A phenylalanine, flanked by an isoleucine and an asparagine, lies in a short β-strand of the fructose-specific IIB component of the PTS system from Bacillota. That protein was the target for a nanobody altered by one or two swaps at a time, with each mutant built on the best design so far and compared with it. Nothing was measured at the bench: the structures and all effects on binding are computed predictions.

Target sequence: MKILAVTSCPAGVAHTFMAAEAIEKAAKNAGVAIKVETQGALGIENRIGPDDIKGAAAVVLTNDIPIRERERFNSLKIFNVSSTAMIKSAPKIIEAIEEKI

Starting nanobody: EVQLLESGGGLVQPGGSLRLSCAASGRTSSIDKMAWFRQAPGKERELVSEIDRRGDTGYADSVKGRFTISRDNSKNTLYLQMNSLKPEDTAVYYCNAQVRYKVFTLDYWGQGTLVTVSS

Backbone model:
Amino acid sequence: MKILAVTSCPAGVAHTFMAAEAIEKAAKNAGVAIKVETQGALGIENRIGPDDIKGAAAVVLTNDIPIRERERFNSLKIFNVSSTAMIKSAPKIIEAIEEKI
Amino acid sequence: EVQLLESGGGLVQPGGSLRLSCAASGRTSSIDKMAWFRQAPGKERELVSEIDRRGDTGYADSVKGRFTISRDNSKNTLYLQMNSLKPEDTAVYYCNAQVRYKVFTLDYWGQGTLVTVSS
């Protein structure tokens, strides 16, 4: 199973990267393939492309602020979560996604 | 699951009005927020208006004062009253529902209804 994630906080670079790190680690520990894009003041890093979307089962988006280019994900099941919840509960997020799909 | 069905789109002259409806069915008690989005040809889907469970509303700047969102909770139906329509409002309008599931909010979408504003 492969999932995607996008983390975004224009004023809080630390939270953006903490959320990305937390979800990557949780996915690795669960044997789930993941690609995480970050969106910050310097732009989009590790951008998710069409080939990534075609192979993905779901996407997890932080919802503290609207993410850019959200329409890329209209064909996927979208899980919205706060960056704080992603940081604090990443293993449970991965588990819940696995149960839902 | 939640199913959404939009209606009320059509062709209207500039300055005219339309009222869109979105009927929600299925597990509707879990709906936390509903919204209207629109997508013009060649452009990204954008938020037009939203309304939460408490009735608090939000509007895109481009539609403030012209569009009014409302919700009939007893019928699980979302409405968008569109007045003073302009050609730039031409788009497919999508109904969106956000449903709570554990720490997540899940998005559900309708198939869309076309609004064309043209002479």

Residues are numbered sequentially along each chain, not by an antibody scheme.

The first mutant carried V103→I in CDR3, the nanobody's third hypervariable loop. The starting design could not be placed reliably on the target, so V103 had no known partners. The predicted effect was neutral, and the swap was dropped. An extra methylene group left the placement as uncertain as before.

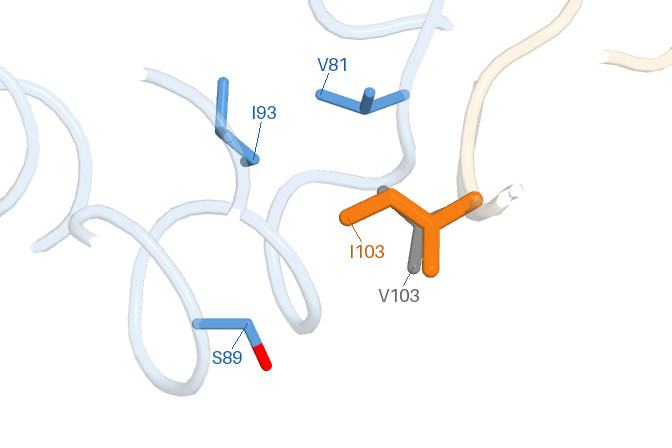
V103→I near target V81, S89 and I93, with the old side chain gray, the new one orange and the target's residues blue. Here and below, any dashes link polar atoms that lie close in one sampled model; the text follows the consensus of the predictions, so the two can differ.

V103→L replaced the same valine with a side chain that branches farther from the backbone. By the score, this mutant was level with the start. It also lacked a dependable binding mode, and neither larger aliphatic residue showed an advantage here.

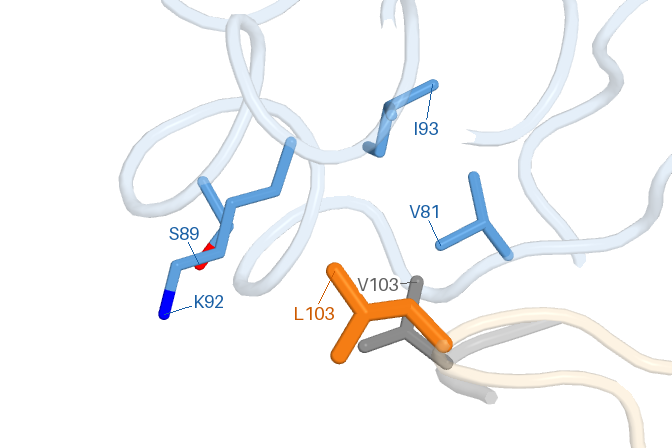
V103→L beside target V81, S89, K92 and I93.

K102→H + F104→W exchanged a flexible cation for an imidazole and enlarged the neighboring aromatic ring, at two positions without assignable contacts. The pair was predicted to be tolerated, but brought no gain and was not kept. The complex remained ill defined.

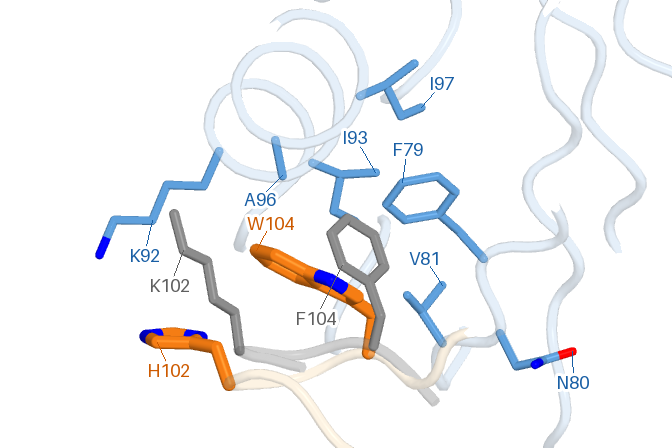
K102→H + F104→W with target F79, V81, I93 and A96.

Y101→L put an aliphatic side chain in place of a tyrosine whose partners were likewise unknown. It was predicted to destabilize the complex. The ring or its hydroxyl may have been useful, although no trustworthy structure showed how.

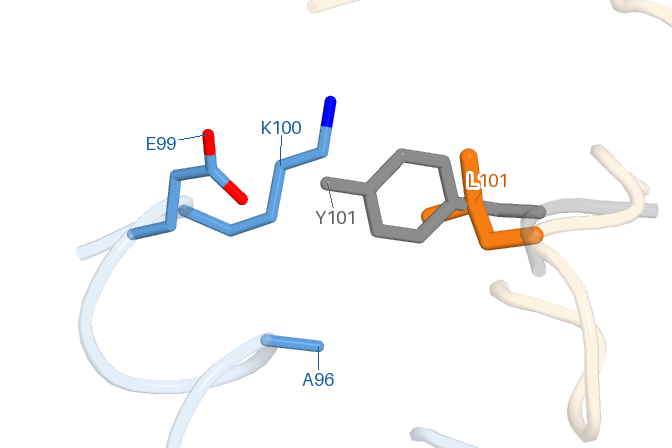
Y101→L near target A96, E99 and K100.

D107→S removed a negative charge from CDR3, again with no established contact for the old residue. The mutant was inferior by the score. Serine is both shorter than aspartate and neutral, and without a reliable placement the two differences could not be separated.

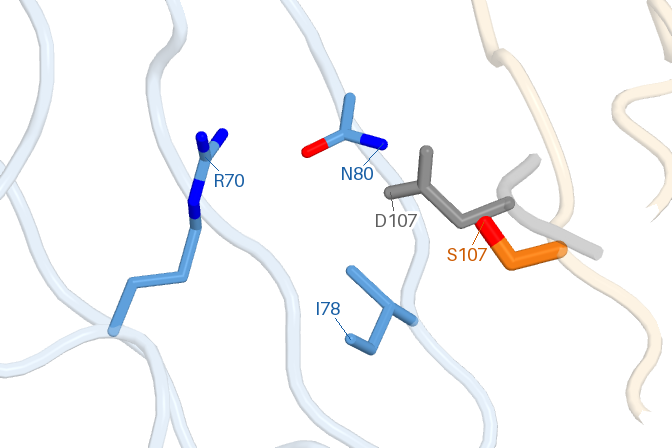
D107→S with target R70, I78 and N80.

In T105→N, a threonine with no defined partner gave way to an amide. The predicted effect was negligible, and the starting design stayed. Trading one small polar group for another did not settle the nanobody on the target.

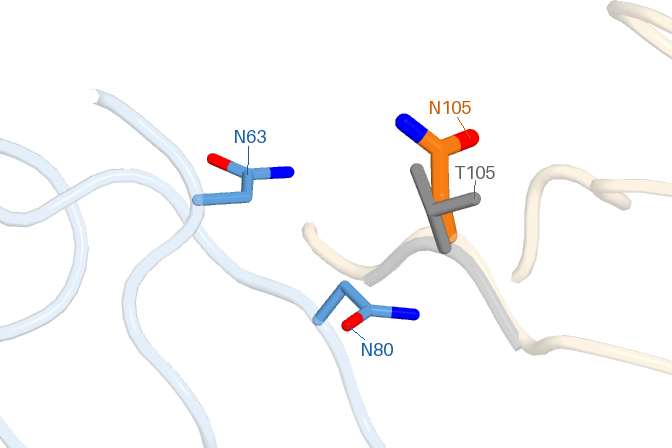
T105→N beside target N63 and N80.

F104→H + L106→A made one hydrophobic residue more polar and cut another back to a methyl group; neither had known contacts. This combination was predicted to be damaging. Loss of nonpolar surface is a plausible cause, but the mutant's position was uncertain and neither swap could be blamed alone.

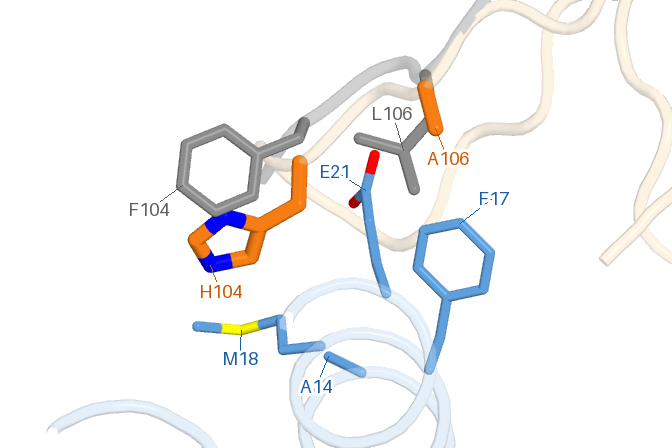
F104→H + L106→A, with the old binder laid onto the new pose near target A14, F17, M18 and E21.

Y101→T tried a small hydroxyl-bearing residue in place of the still unplaced tyrosine. The predicted effect was negative, and no clear interface emerged. Since neither leucine nor threonine could stand in, the position probably benefited from the size or aromatic character of tyrosine.

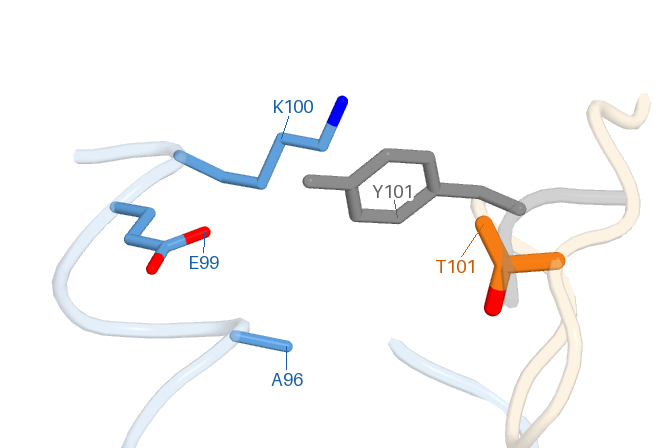
Y101→T near target A96, E99 and K100.

L106→V shortened a leucine of unknown contacts by one carbon. The swap was predicted to stabilize the complex, and this mutant became the best design so far. The nanobody now had a well-defined position, with V106 resting against target K77 and F79. Valine favors an extended backbone, so it may have helped CDR3 lie along the target's strand while fitting against the phenyl ring and the hydrocarbon stem of the lysine.

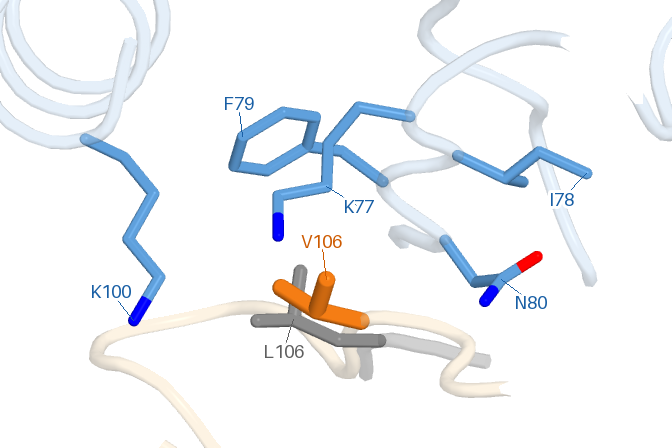
L106→V with target K77, I78, F79, N80 and K100.

On this V106 background, Q98→E placed a charge on a CDR3 residue that only grazed target R70 and N80. The mutant was inferior by the score, and its placement became unreliable. A nearby target arginine was evidently not enough to make an acid favorable. Perhaps the new charge was poorly accommodated in a loop that already carried D107.

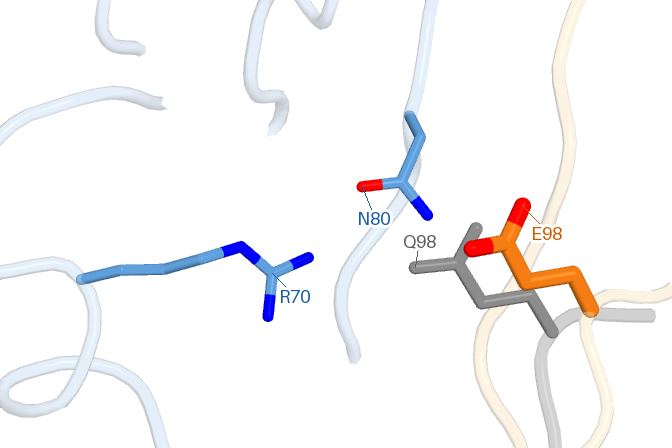
Q98→E near target R70 and N80.

T105→L altered a threonine that hydrogen-bonded to target N80 through both its backbone and its hydroxyl. Leucine was predicted to be tolerated, without improvement, so threonine stayed. The backbone bonds survived while the side-chain bond disappeared. Elsewhere, binder Y101 bonded to the backbone of target A96, and binder V103 and F104 met target V81 and I97, respectively. These gains may have offset the loss.

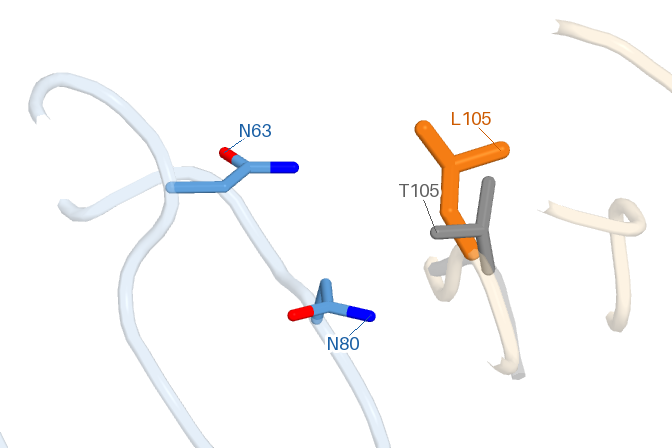
T105→L beside target N63 and N80.

Q98→N + V106→L shortened the glutamine that brushed target R70 and N80 and restored leucine where valine lay against target K77 and F79. The predicted effect was negative. The defined binding mode vanished, as might be expected from the earlier designs with L106, though N98 could also have contributed.

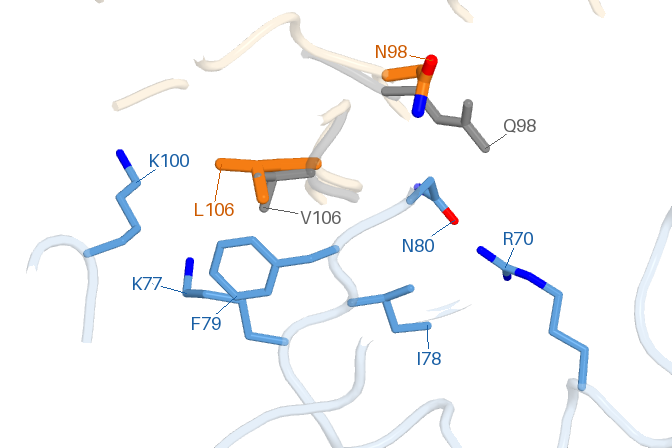
Q98→N + V106→L with target R70, K77, F79 and N80.

F104→Y added a hydroxyl to a ring nestled against target F79, V81 and A96. Superior by the score, this mutant was carried forward. Y104 kept those contacts and also reached target K100. The backbone of binder R45 gained a hydrogen bond to target N74, while binder T105 lost one of its backbone bonds to target N80. Tyrosine probably suited a hydrophobic patch bordered by lysine because it combines a nonpolar ring with a polar tip.

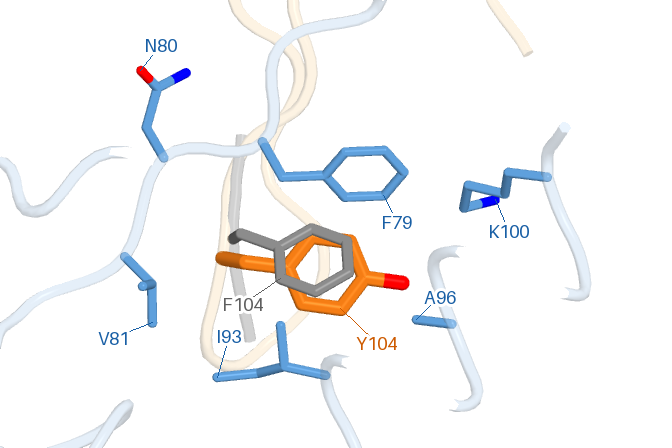
F104→Y among target F79, V81, A96 and K100.

D32→E lengthened an acidic CDR1 residue that had no persistent contact with the target. The swap was predicted to be advantageous and was retained. E32 had no lasting target partner either, so the contacts do not explain the gain.

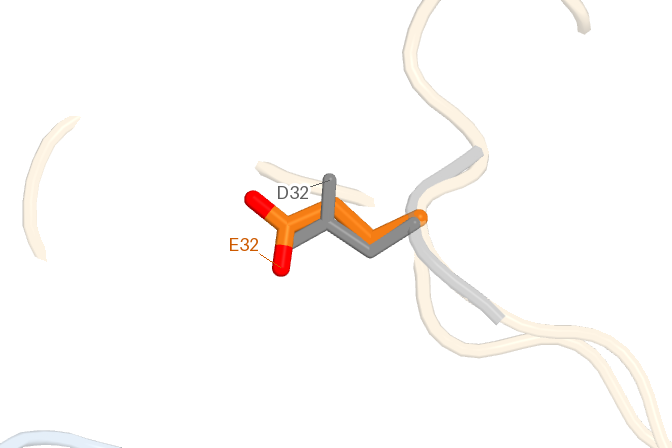
D32→E, with no target residue close enough to be drawn.

T105→S + Y108→W removed a methyl group from the threonine bonded to target N80 and enlarged a ring that lightly touched target K77. Together they were predicted to destabilize the complex. S105 kept the bonds to N80 and added another through its backbone, while W108 still only skimmed K77. The contacts offer no clear cause, and show that an added hydrogen bond need not mean a better design.

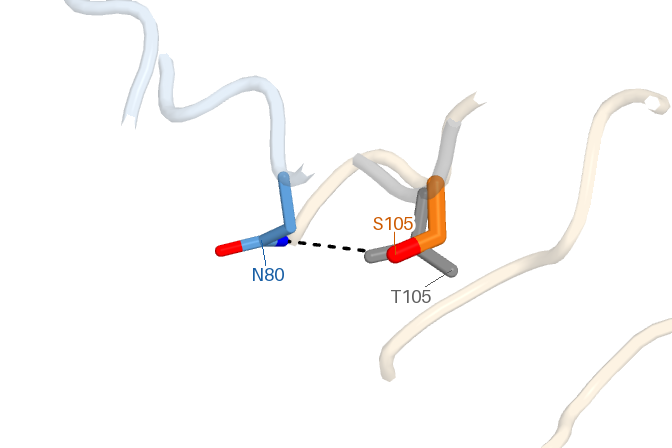
The T105→S swap of this pair, beside target N80.

V106→R + D107→V changed adjacent interface residues. V106 lay against target K77, F79 and K100. D107 formed a salt bridge with target R70, hydrogen-bonded to target N80, and both packed against target I78 and paired with its backbone. The mutant was far inferior by the score and could no longer be placed reliably. Arginine probably brought bulk and positive charge too close to the target's lysines, while valine could not replace aspartate's polar bonds. Their separate costs remained unknown.

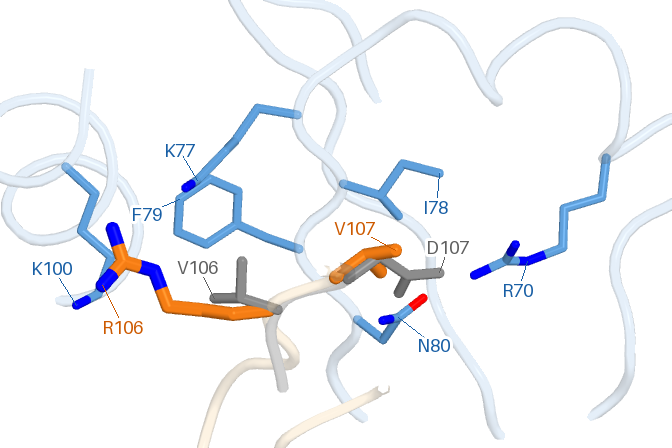
V106→R + D107→V laid onto the earlier design's pose, with target R70, K77, I78, F79, N80 and K100.

T105→V substituted a methyl for the hydroxyl of the threonine, which bonded to target N80 through side chain and backbone. The predicted effect was strongly negative. V105 bonded to N80 only through its backbone, binder Y104 lost contact with target V81, and binder E44 approached the like-charged target E71. Loss of the hydroxyl alone seems an insufficient reason, since leucine had been tolerated in an earlier background. A wider shift in the interface may have contributed.

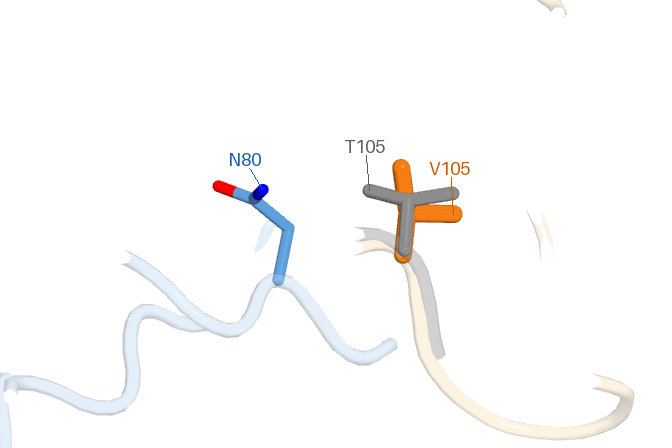
T105→V beside target N80.

V103→I + D107→Q enlarged a valine that grazed target N80, V81, S82 and A85, and neutralized the aspartate engaged with target R70, I78 and N80. The pair was predicted to stabilize the complex, and both swaps were kept. Q107 preserved the packing and backbone pairing with I78 but lost the salt bridge and the bond to N80. I103 still made only light contacts, leaving S82 and reaching target S89 and I93. Binder F37 now packed against target N74, binder R45 bonded to the backbone of N74, and binder Y104 bonded to target K100. Better seating overall may have outweighed the lost bonds. V103→I alone had been neutral, but in a different background, so the credit could not be divided.

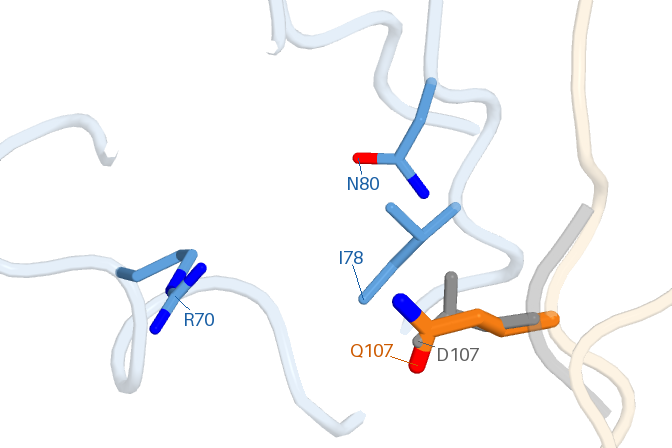
The D107→Q swap of this pair, with target R70, I78 and N80.

Q98→E + T105→S changed a glutamine that by now had no steady target partner, along with the threonine bonded to target N80. This mutant was superior by the score and was adopted. E98 hydrogen-bonded to N80, S105 preserved threonine's bonds, and binder Q107 gained bonds to target R70 and N80. Binder E44 again approached target E71, so that proximity was not prohibitive in itself. Both swaps had previously appeared in inferior mutants. Glutamate may have become acceptable once the charge of D107 was gone, although no mutant isolated that effect.

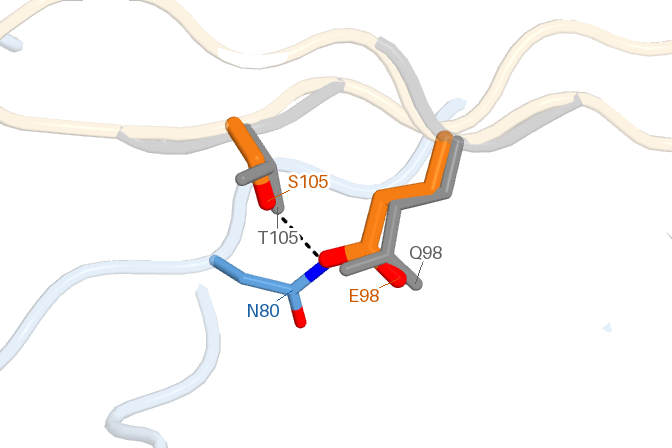
Q98→E + T105→S around target N80.

That mutant was the best design overall, far superior to the start by the score and with a confidently predicted interface. It carried D32→E + Q98→E + V103→I + F104→Y + T105→S + L106→V + D107→Q.

Final nanobody: EVQLLESGGGLVQPGGSLRLSCAASGRTSSIEKMAWFRQAPGKERELVSEIDRRGDTGYADSVKGRFTISRDNSKNTLYLQMNSLKPEDTAVYYCNAEVRYKIYSVQYWGQGTLVTVSS

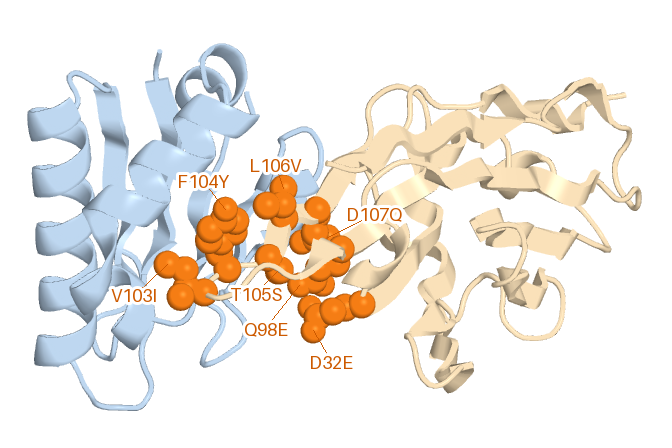
The whole final complex, with the target pale blue, the binder pale orange and side chains that differ from the start as orange spheres.

For this target, the predictions favored a CDR3 that runs along the strand from I78 to V81, with the backbones of binder positions 105 and 107 paired to target N80 and I78. The nonpolar contacts called for a compact valine at 106, against target K77, F79 and K100, and a tyrosine at 104, covering target F79, V81 and A96 while bonding to K100. Binder Y101 and Y108 flanked these, resting on target K100 and K77.

Around target N80 and R70, the favored arrangement was a hydrogen-bonding set of glutamate at 98, serine at 105 and glutamine at 107, with no need for a salt bridge. Framework residues F37, R45 and W109 extended the interface around target N74, and W109 also bonded to the backbone of target L76. Glutamate was preferred at binder position 32 for no visible reason.

The predictions argued against leucine or threonine at 101, valine at 105, leucine at 106, serine at 107, and glutamate at 98 while 107 was still aspartate. They also strongly disfavored arginine at 106 combined with valine at 107. Because the same swap could appear in both inferior and superior mutants, the polar positions are best chosen together.